Nanobody swaps against the helical face of RelE

The surface covered by this nanobody was a pair of helices and the loop joining them, a patch of alanines, larger hydrophobic side chains, a few charges and exposed backbone. It belonged to an actinomycete RelE, the mRNA-degrading endonuclease of the RelBE toxin-antitoxin system.

Target sequence: MTGQPAPYVLAITPTARRQLAEYLPEAVAAAAYEFITGPLLDSPQRVGKQLRPPLEDRYSARRGTYRVIYRIDDDSHTVTVVDVAHRRDAYRSGR

Starting nanobody: DVQLVESGGGLVQPGGSLRLSCAASGRTSSINVMGWFRQAPGKEREFIGAIQVVLDVTYYAVSEKGRFTISRDNSKNTLYLQMNSLRPEDTAVYYCAATRRYLRGNMGGYVDYWGQGTLVTVSS

Predicted complex (target, then binder):
């Protein structure tokens, strides 16, 4: 089998950890967790957009019910999740 | 794939302490949540608490009053239950459980793997 690129190492800030573990609705946290531990680590540059200056050291990935803010450190091959937020309007769609 | 083996059960006096261990082996990389349940004779199985493996965050049953602490040894794929201030009512078979699903709290209905259980008896 041909080798695949190694996924990035995951780091999670205390704020993002608390959002996933406590503050987000459980279904939203579960979806975000699956994205973070899978596609985000596989292809962090592809799955999100780099933010504009002065925040260009960060990326934002938007998915139906949530948004993930993260940093990519290629020197350590690490993705650091800084923030995970609920996209409130997604739950009220079609009501 | 995944096997869970509990140990550390036994007889303990009221007010005593006991630490249970659960060693996980096999395809453990697929496990997202590990936790503890117990079942006293004649009673329904009761959720104690769980830990999110990646987030390293613990959740306890609402009824849990802080006498029990869940922890994990990352290097050994081992889950622990530290039980303090034990009472006769804590007498039960204690089960380790694991799931591939992300969960926050009670794992009931979503457990993919169960251990065989270890008996804890709290008696004078």
């Amino acid at each position: 089998m041909t080798g695949q690129p190694a996924p990035y190492v995951l780091a999670i800030t205390p704020t993002a950890r608390r959002q996933l573990a406590e503050y987000l609705p459980e279904a939203v946290a579960a979806a975000a967790y699956e994205f973070i531990t899978g596609p985000l680590l596989d292809s962090p540059q592809r799955v999100g957009k780099q933010l504009r200056p002065p925040l260009e050291d960060r990326y934002s990935a938007r998915r139906g019910t949530y948004r993930v803010i993260y940093r990519i450190d290629d020197d350590s091959h690490t993705v650091t999740v800084v923030d995970v937020a609920h996209r409130r309007d997604a739950y009220r769609s079609g009501r | 794939d995944v096997q869970l083996v509990e140990s550390g059960g036994g007889l303990v006096q009221p007010g005593g302490s006991l630490r249970l261990s659960c060693a996980a082996s096999g395809r453990t990389s697929s496990i997202n949540v590990m936790g503890w349940f117990r079942q006293a004779p004649g009673k329904e199985r009761e959720f104690i608490g769980a830990i999110q493996v990646v987030l390293d965050v613990t959740y306890y049953a609402v009824s849990e009053k802080g006498r029990f602490t869940i922890s994990r040894d990352n290097s050994k794929n081992t889950l622990y239950l530290q039980m303090n201030s034990l009472r006769p009512e804590d007498t039960a078979v204690y089960y380790c459980a694991a799931t591939r699903r992300y969960l926050r709290g009670n794992m009931g209905g979503y457990v993919d793997y169960w251990g065989q259980g270890t008996l804890v008896t709290v008696s004078s």

Every structure and every effect on binding was a prediction model's call, not a measurement. Numbering ran sequentially along each chain, without an antibody scheme. Each trial made its swaps in the incumbent, the best nanobody so far.

Trial 1 made Gln52→Leu/Tyr102→Phe. Gln52 in CDR2 had grazed RelE's Tyr33, while Tyr102 in CDR3 lay against RelE's Ala29, Ala30 and Tyr33 and hydrogen-bonded to its Leu20 backbone. In the model, the variant looked like a better binder, and it became the incumbent. Leu52 now rested on RelE's Ala21, and Phe102 kept the ring's packing without the hydrogen bond. The binder's Arg104 gained a salt bridge to RelE's Glu26 but lost a bond to Ala21 and contact with Glu22. Less polar side chains probably suited this patch, though neither swap was tested alone.

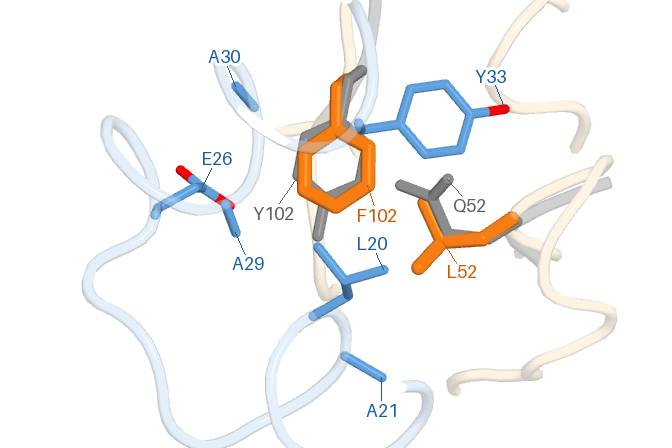
Gln52→Leu/Tyr102→Phe, with old side chains gray, new ones orange, and RelE residues including Leu20, Ala21 and Tyr33 blue. Only one of the repeated predictions is pictured each time, with dashes for its possible hydrogen bonds; the text goes by what most predictions agree on, which may be fewer bonds.

Trial 2 made Arg100→Asp at a CDR3 position without lasting target contact. The predicted complex held about as before, and the incumbent stayed. Aspartate found no partner either, which may explain why reversing the charge mattered so little.

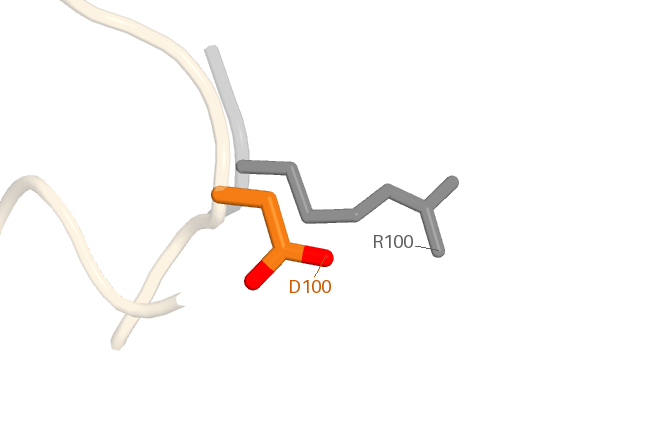
Arg100→Asp, with no RelE residue close enough to draw.

Trial 3 made Leu55→Val in CDR2. The leucine had leaned on RelE's Leu20 and Ala21, its backbone hydrogen-bonded to Arg17. Predicted affinity sank far below the incumbent's. The model could not place the variant reliably; perhaps the shorter, beta-branched valine fell short of the hydrophobic surface or distorted the loop.

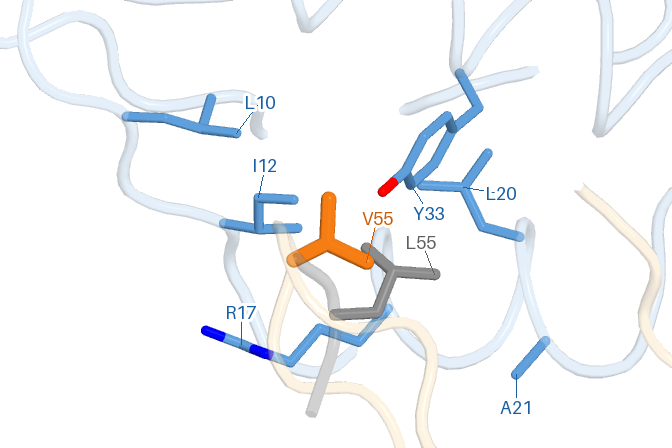
Leu55→Val near RelE's Arg17, Leu20, Ala21 and Tyr33.

Trial 4 made Asn32→Ile in CDR1, where asparagine had both touched and hydrogen-bonded to RelE's Tyr33. Per the model, binding moved upward, and the swap was carried forward. Isoleucine lost the bond but kept the packing, suggesting that covering the aromatic ring with hydrocarbon was worth more than a polar link.

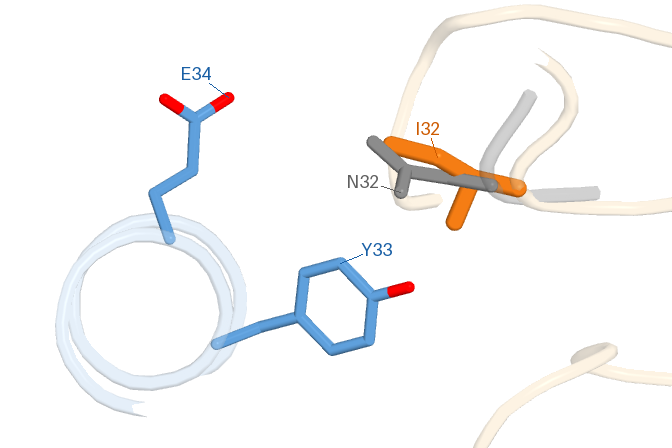
Asn32→Ile beside RelE's Tyr33 and Glu34.

Trial 5 made Phe102→Val/Leu103→Asn in CDR3. Phe102 had covered RelE's Ala29, Ala30 and Tyr33, and Leu103 had brushed its Glu26. The variant was predicted to engage RelE far less strongly than the incumbent. No dependable docking emerged. Valine probably could not replace the broad ring, although Asn103 may have contributed.

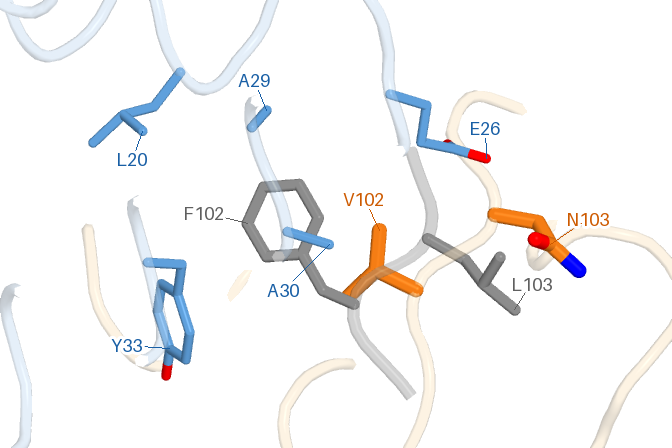
Phe102→Val/Leu103→Asn, overlaid on the earlier pose, near RelE's Glu26, Ala29, Ala30 and Tyr33.

Trial 6 made Ile32→Asn/Phe102→Tyr, restoring two starting residues at positions in contact with RelE's Tyr33. Engineered into the incumbent, the pair loosened predicted binding. The hydrogen bonds to RelE's Tyr33 and Leu20 returned, and the binder's Leu55 gained contact with RelE's Ala21. Such bonds may not repay the cost of stripping water from polar groups, but Asn32 alone could have explained the decline.

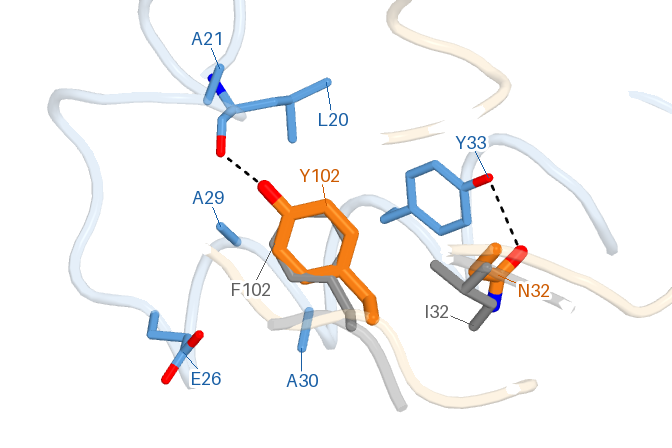
Ile32→Asn/Phe102→Tyr near RelE's Leu20, Ala29, Ala30 and Tyr33.

Trial 7 made Tyr59→Phe/Leu103→Tyr/Arg104→Gln. Tyr59 in CDR2 had hydrogen-bonded to RelE's Ala21 backbone, and Leu103 had skimmed its Glu26. Arg104 in CDR3 had bonded to RelE's backbone at Leu20 and Leu24, touched Ala21, and held Glu26 through packing, a salt bridge and its own backbone. The modelled variant looked like a worse binder than the incumbent. The nanobody shifted: Phe59 made no lasting contact, Tyr103 and Gln104 met RelE's Glu34, and the binder's Val54 left RelE's Tyr33 for Leu10 and Ile12. Losing the polar anchors probably let it slide.

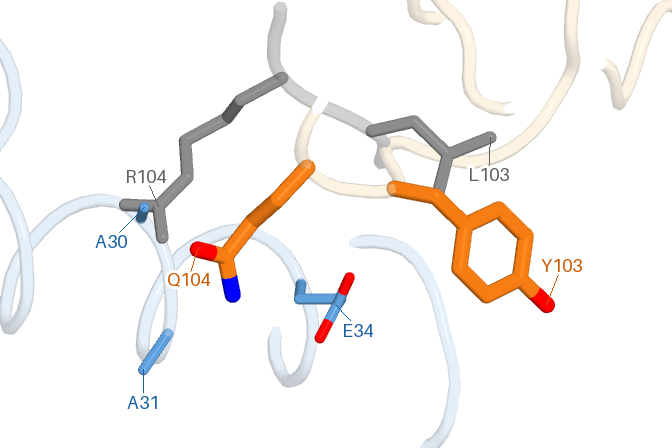
Leu103→Tyr/Arg104→Gln, with the old binder overlaid on the new pose, near RelE's Ala30, Ala31 and Glu34.

Trial 8 made Val54→Ala in CDR2, where valine had sat against RelE's Tyr33. Owing to the swap, the predicted complex weakened. Alanine still touched that tyrosine and added a backbone hydrogen bond to it, while the binder's Leu55 and Phe102 gained contacts. These changes did not explain the loss, though alanine offered less hydrophobic surface to bury.

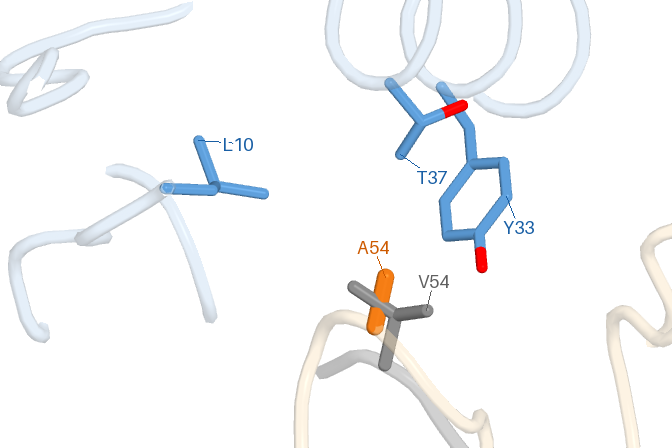
Val54→Ala near RelE's Leu10, Tyr33 and Thr37.

Trial 9 made Ile32→Asp/Leu52→Asn, replacing residues that had rested on RelE's Tyr33 and Ala21, respectively. Computed affinity fell far below the incumbent's. Asp32 hydrogen-bonded to that tyrosine, which Asn52 only grazed. The binder's Tyr59 lost its hydrogen bond, and its Arg104 lost part of its hold on RelE's Glu26. Putting a charge and an amide on this hydrophobic surface probably unsettled the neighboring contacts too.

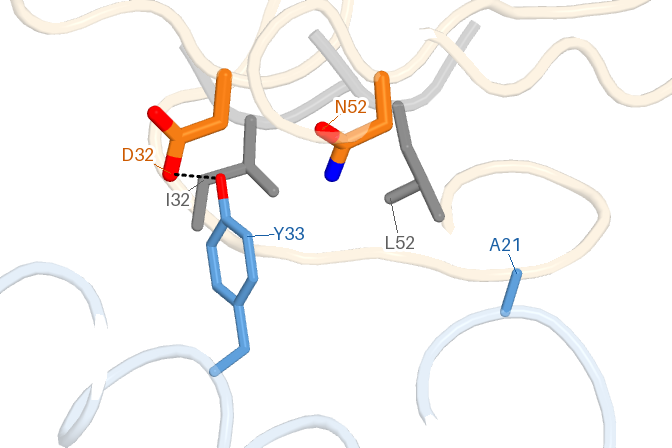
Ile32→Asp/Leu52→Asn beside RelE's Ala21 and Tyr33.

Trial 10 made Gly108→Glu in CDR3, where glycine had no regular partner on RelE. Per the model, binding moved neither up nor down appreciably, and the incumbent stayed. The binder's Phe102 picked up contact with RelE's Glu26, but the new glutamate remained unengaged, probably explaining the tolerance.

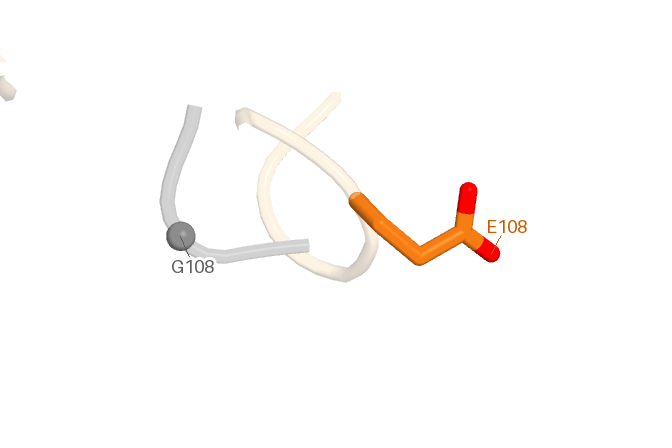
Gly108→Glu, with the old binder overlaid on the new pose and no RelE residue near enough to draw.

Trial 11 made Tyr59→Phe/Phe102→Leu. Tyr59 had bonded to RelE's Ala21 backbone, and Phe102 had spanned its Ala29, Ala30 and Tyr33. The variant was predicted to engage RelE much less strongly than the incumbent. Its placement was uncertain, so the missing hydroxyl, the missing ring or both could have been responsible.

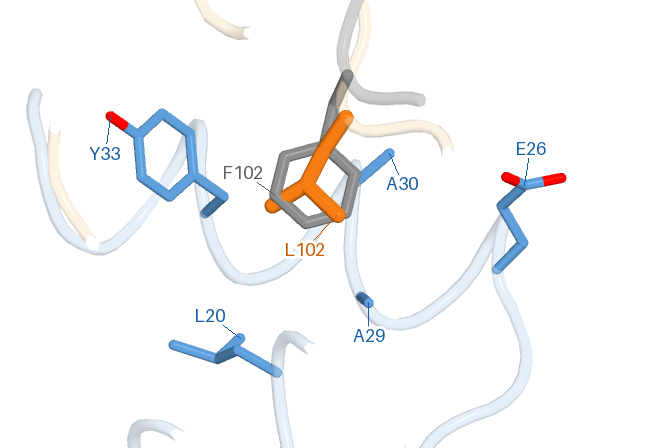
Phe102→Leu near RelE's Leu20, Ala29, Ala30 and Tyr33.

Trial 12 made Asp56→Trp/Leu103→Asn. Asp56 in CDR2 had lightly touched RelE's Arg17, as Leu103 had its Glu26. Built into the incumbent, the pair loosened modelled binding. Both new residues stayed equally peripheral, and the binder's Leu55 gained contact with RelE's Tyr33, so the contacts left the decline unexplained.

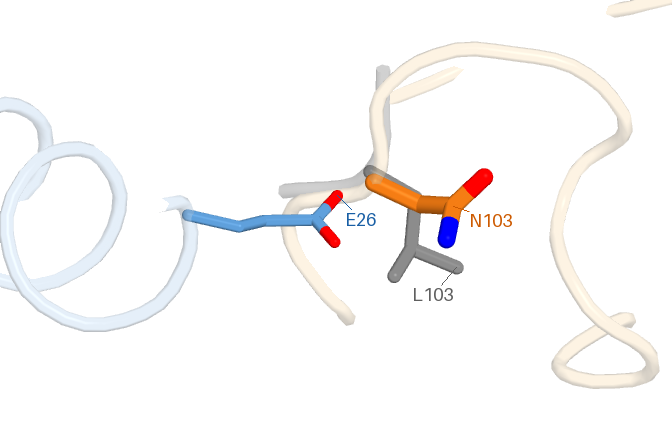
Leu103→Asn beside RelE's Glu26.

Trial 13 made Leu55→Ile. In this incumbent, leucine had lain against RelE's Leu20, with a backbone bond to Arg17. The variant looked like a worse binder in the prediction. Isoleucine kept both interactions and also reached RelE's Ile12 and Tyr33, so lost contacts were not the explanation. Together with valine, it suggested that branching next to the backbone fitted this position poorly.

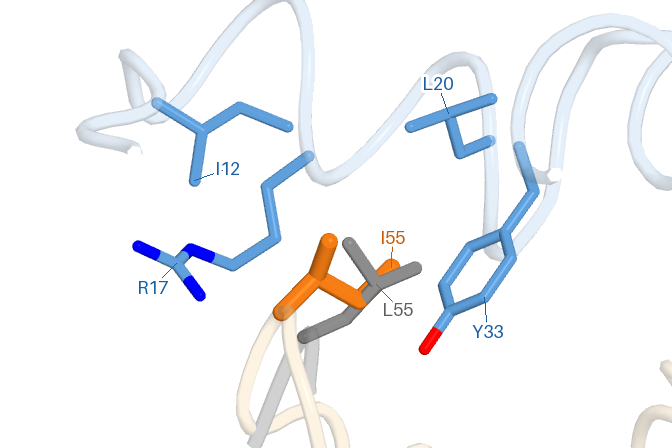
Leu55→Ile among RelE's Ile12, Arg17, Leu20 and Tyr33.

Trial 14 made Ile32→Asn/Tyr110→Asn. Ile32 had pressed against RelE's Tyr33, while Tyr110 in CDR3 had no persistent target contact. With these swaps, the predicted complex weakened. Asn32 regained its hydrogen bond, and Asn110 remained unengaged. This fitted the preference for isoleucine seen in trial 4, without excluding a cost at position 110.

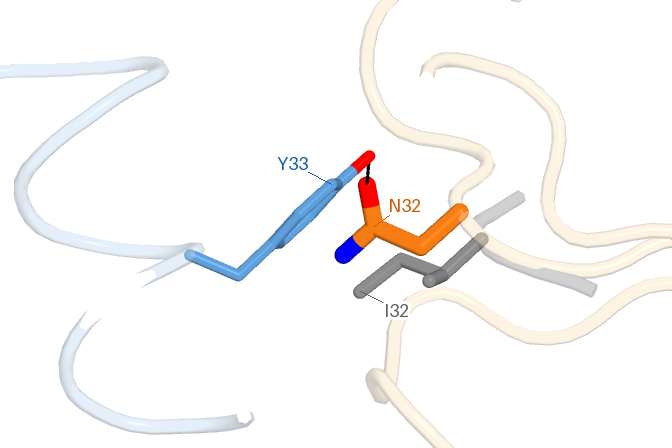
Ile32→Asn beside RelE's Tyr33.

Trial 15 made Phe102→Tyr/Arg104→Pro. Phe102 had lain on RelE's Ala29, Ala30 and Tyr33, and Arg104 had gripped its backbone and Glu26. Expected affinity dropped far below the incumbent's. No trustworthy arrangement was found. Proline lacked both arginine's hydrogen-bond donors and a backbone NH, making it the likelier culprit, since tyrosine at 102 had docked in earlier designs.

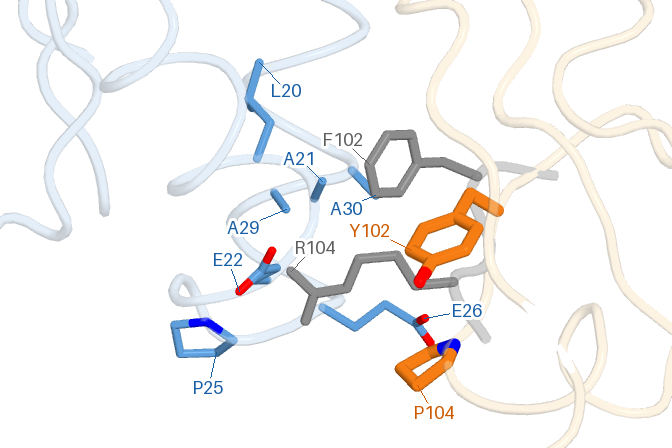
Phe102→Tyr/Arg104→Pro, overlaid on the earlier pose, near RelE's Leu20, Glu22, Glu26 and Ala29.

Trial 16 made Leu52→Asn/Phe102→Tyr/Arg104→Leu. The old residues had met, in order, RelE's Ala21, its helix around Ala30, and its stretch from Leu20 to Glu26. Per the model, binding moved sharply downward. The variant could not be positioned with confidence. Leucine's side chain could supply none of arginine's polar bonds, a plausible cause that could not be separated from the other swaps.

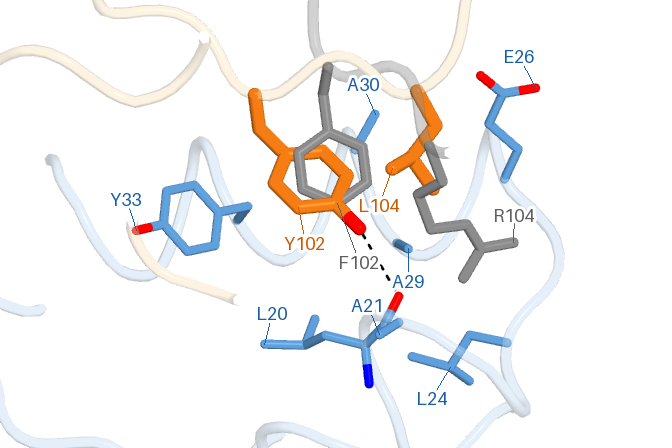
Phe102→Tyr/Arg104→Leu near RelE's Leu20, Leu24, Glu26 and Tyr33.

Trial 17 made Val53→Ile/Leu103→Val/Tyr110→Arg. Val53 in CDR2 and Tyr110 had lacked stable target contacts, and Leu103 had just brushed RelE's Glu26. The variant was predicted to engage RelE more strongly and became the incumbent. The new residues were equally peripheral, though the binder's Arg104 now touched RelE's Glu22. Direct contacts did not explain the gain; an effect on loop shape or charge was possible, with no single swap earning the credit.

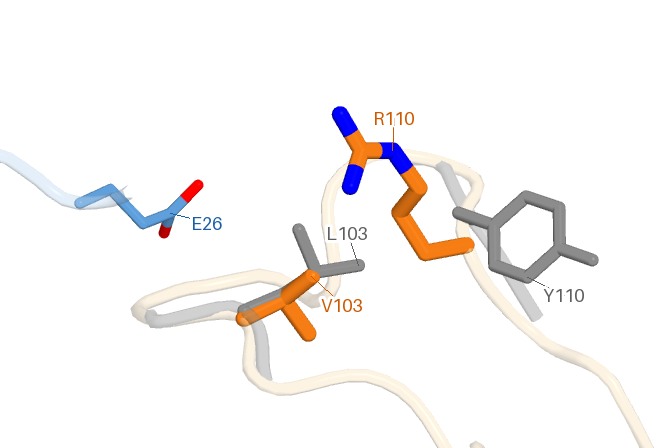
Leu103→Val/Tyr110→Arg with RelE's Glu26.

Trial 18 made Phe102→Met/Arg104→Trp. Phe102 had still covered RelE's Ala29, Ala30 and Tyr33, while Arg104 had bonded to RelE's backbone from Gln19 through Glu22 and at Leu24, besides holding Glu26. The modelled variant looked like a far worse binder than the incumbent. It had no reliable placement. Tryptophan probably could not reproduce arginine's network, and flexible methionine may have been a poor substitute for the ring.

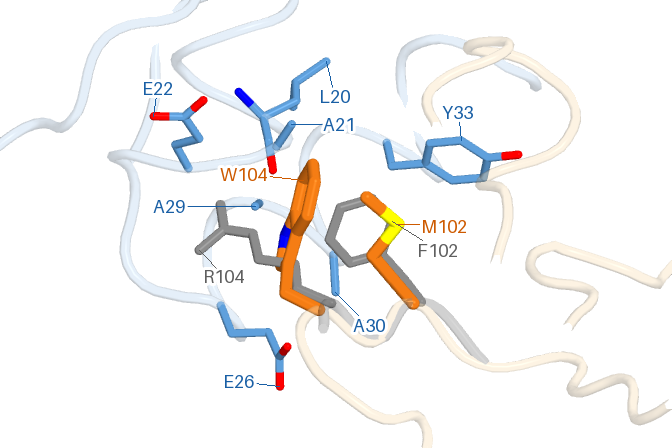
Phe102→Met/Arg104→Trp, overlaid on the earlier pose, near RelE's Leu20, Glu22, Glu26 and Tyr33.

The overall best came from trial 17 and carried Asn32→Ile/Gln52→Leu/Val53→Ile/Tyr102→Phe/Leu103→Val/Tyr110→Arg. It was predicted to bind far better than the start, with a confidently modelled interface.

Final nanobody: DVQLVESGGGLVQPGGSLRLSCAASGRTSSIIVMGWFRQAPGKEREFIGAILIVLDVTYYAVSEKGRFTISRDNSKNTLYLQMNSLRPEDTAVYYCAATRRFVRGNMGGRVDYWGQGTLVTVSS

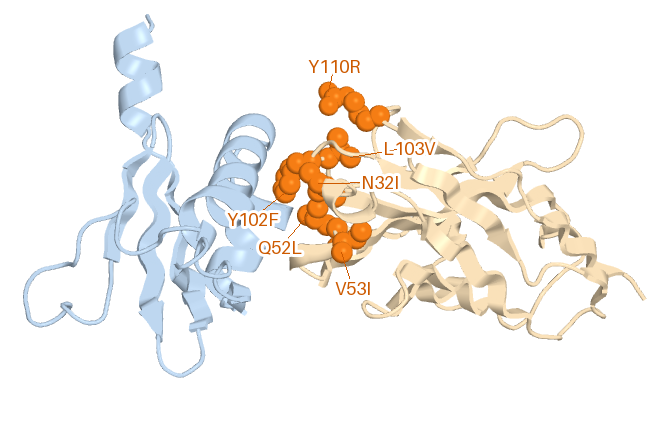
The final complex, with RelE pale blue, the nanobody pale orange, and side chains differing from the start as orange spheres.

The predictions favored a binder that covered RelE's hydrophobic helical face and hydrogen-bonded to the backbone beside it. The binder's Ile32, Val54 and Phe102 surrounded RelE's Tyr33, with the phenyl ring extending over Ala29 and Ala30. Its Leu55 lay on RelE's Leu20, and its Val57, never varied, on Arg17 and Ala21. The polar anchors were the binder's Tyr59 hydroxyl and Arg104, whose long, donor-rich side chain reached RelE's backbone where helix turned into loop.

The predictions disfavored a polar residue at binder position 32, a smaller one at 54 and beta-branching at 55. From combined swaps only, they also argued against asparagine at 52 or 103 and against losing the hydroxyl at 59, the ring at 102 or the arginine at 104. Positions 100 and 108 tolerated acidic residues, while the favored interface kept well-fitted hydrophobic side chains around RelE's Tyr33 and an arginine at its loop.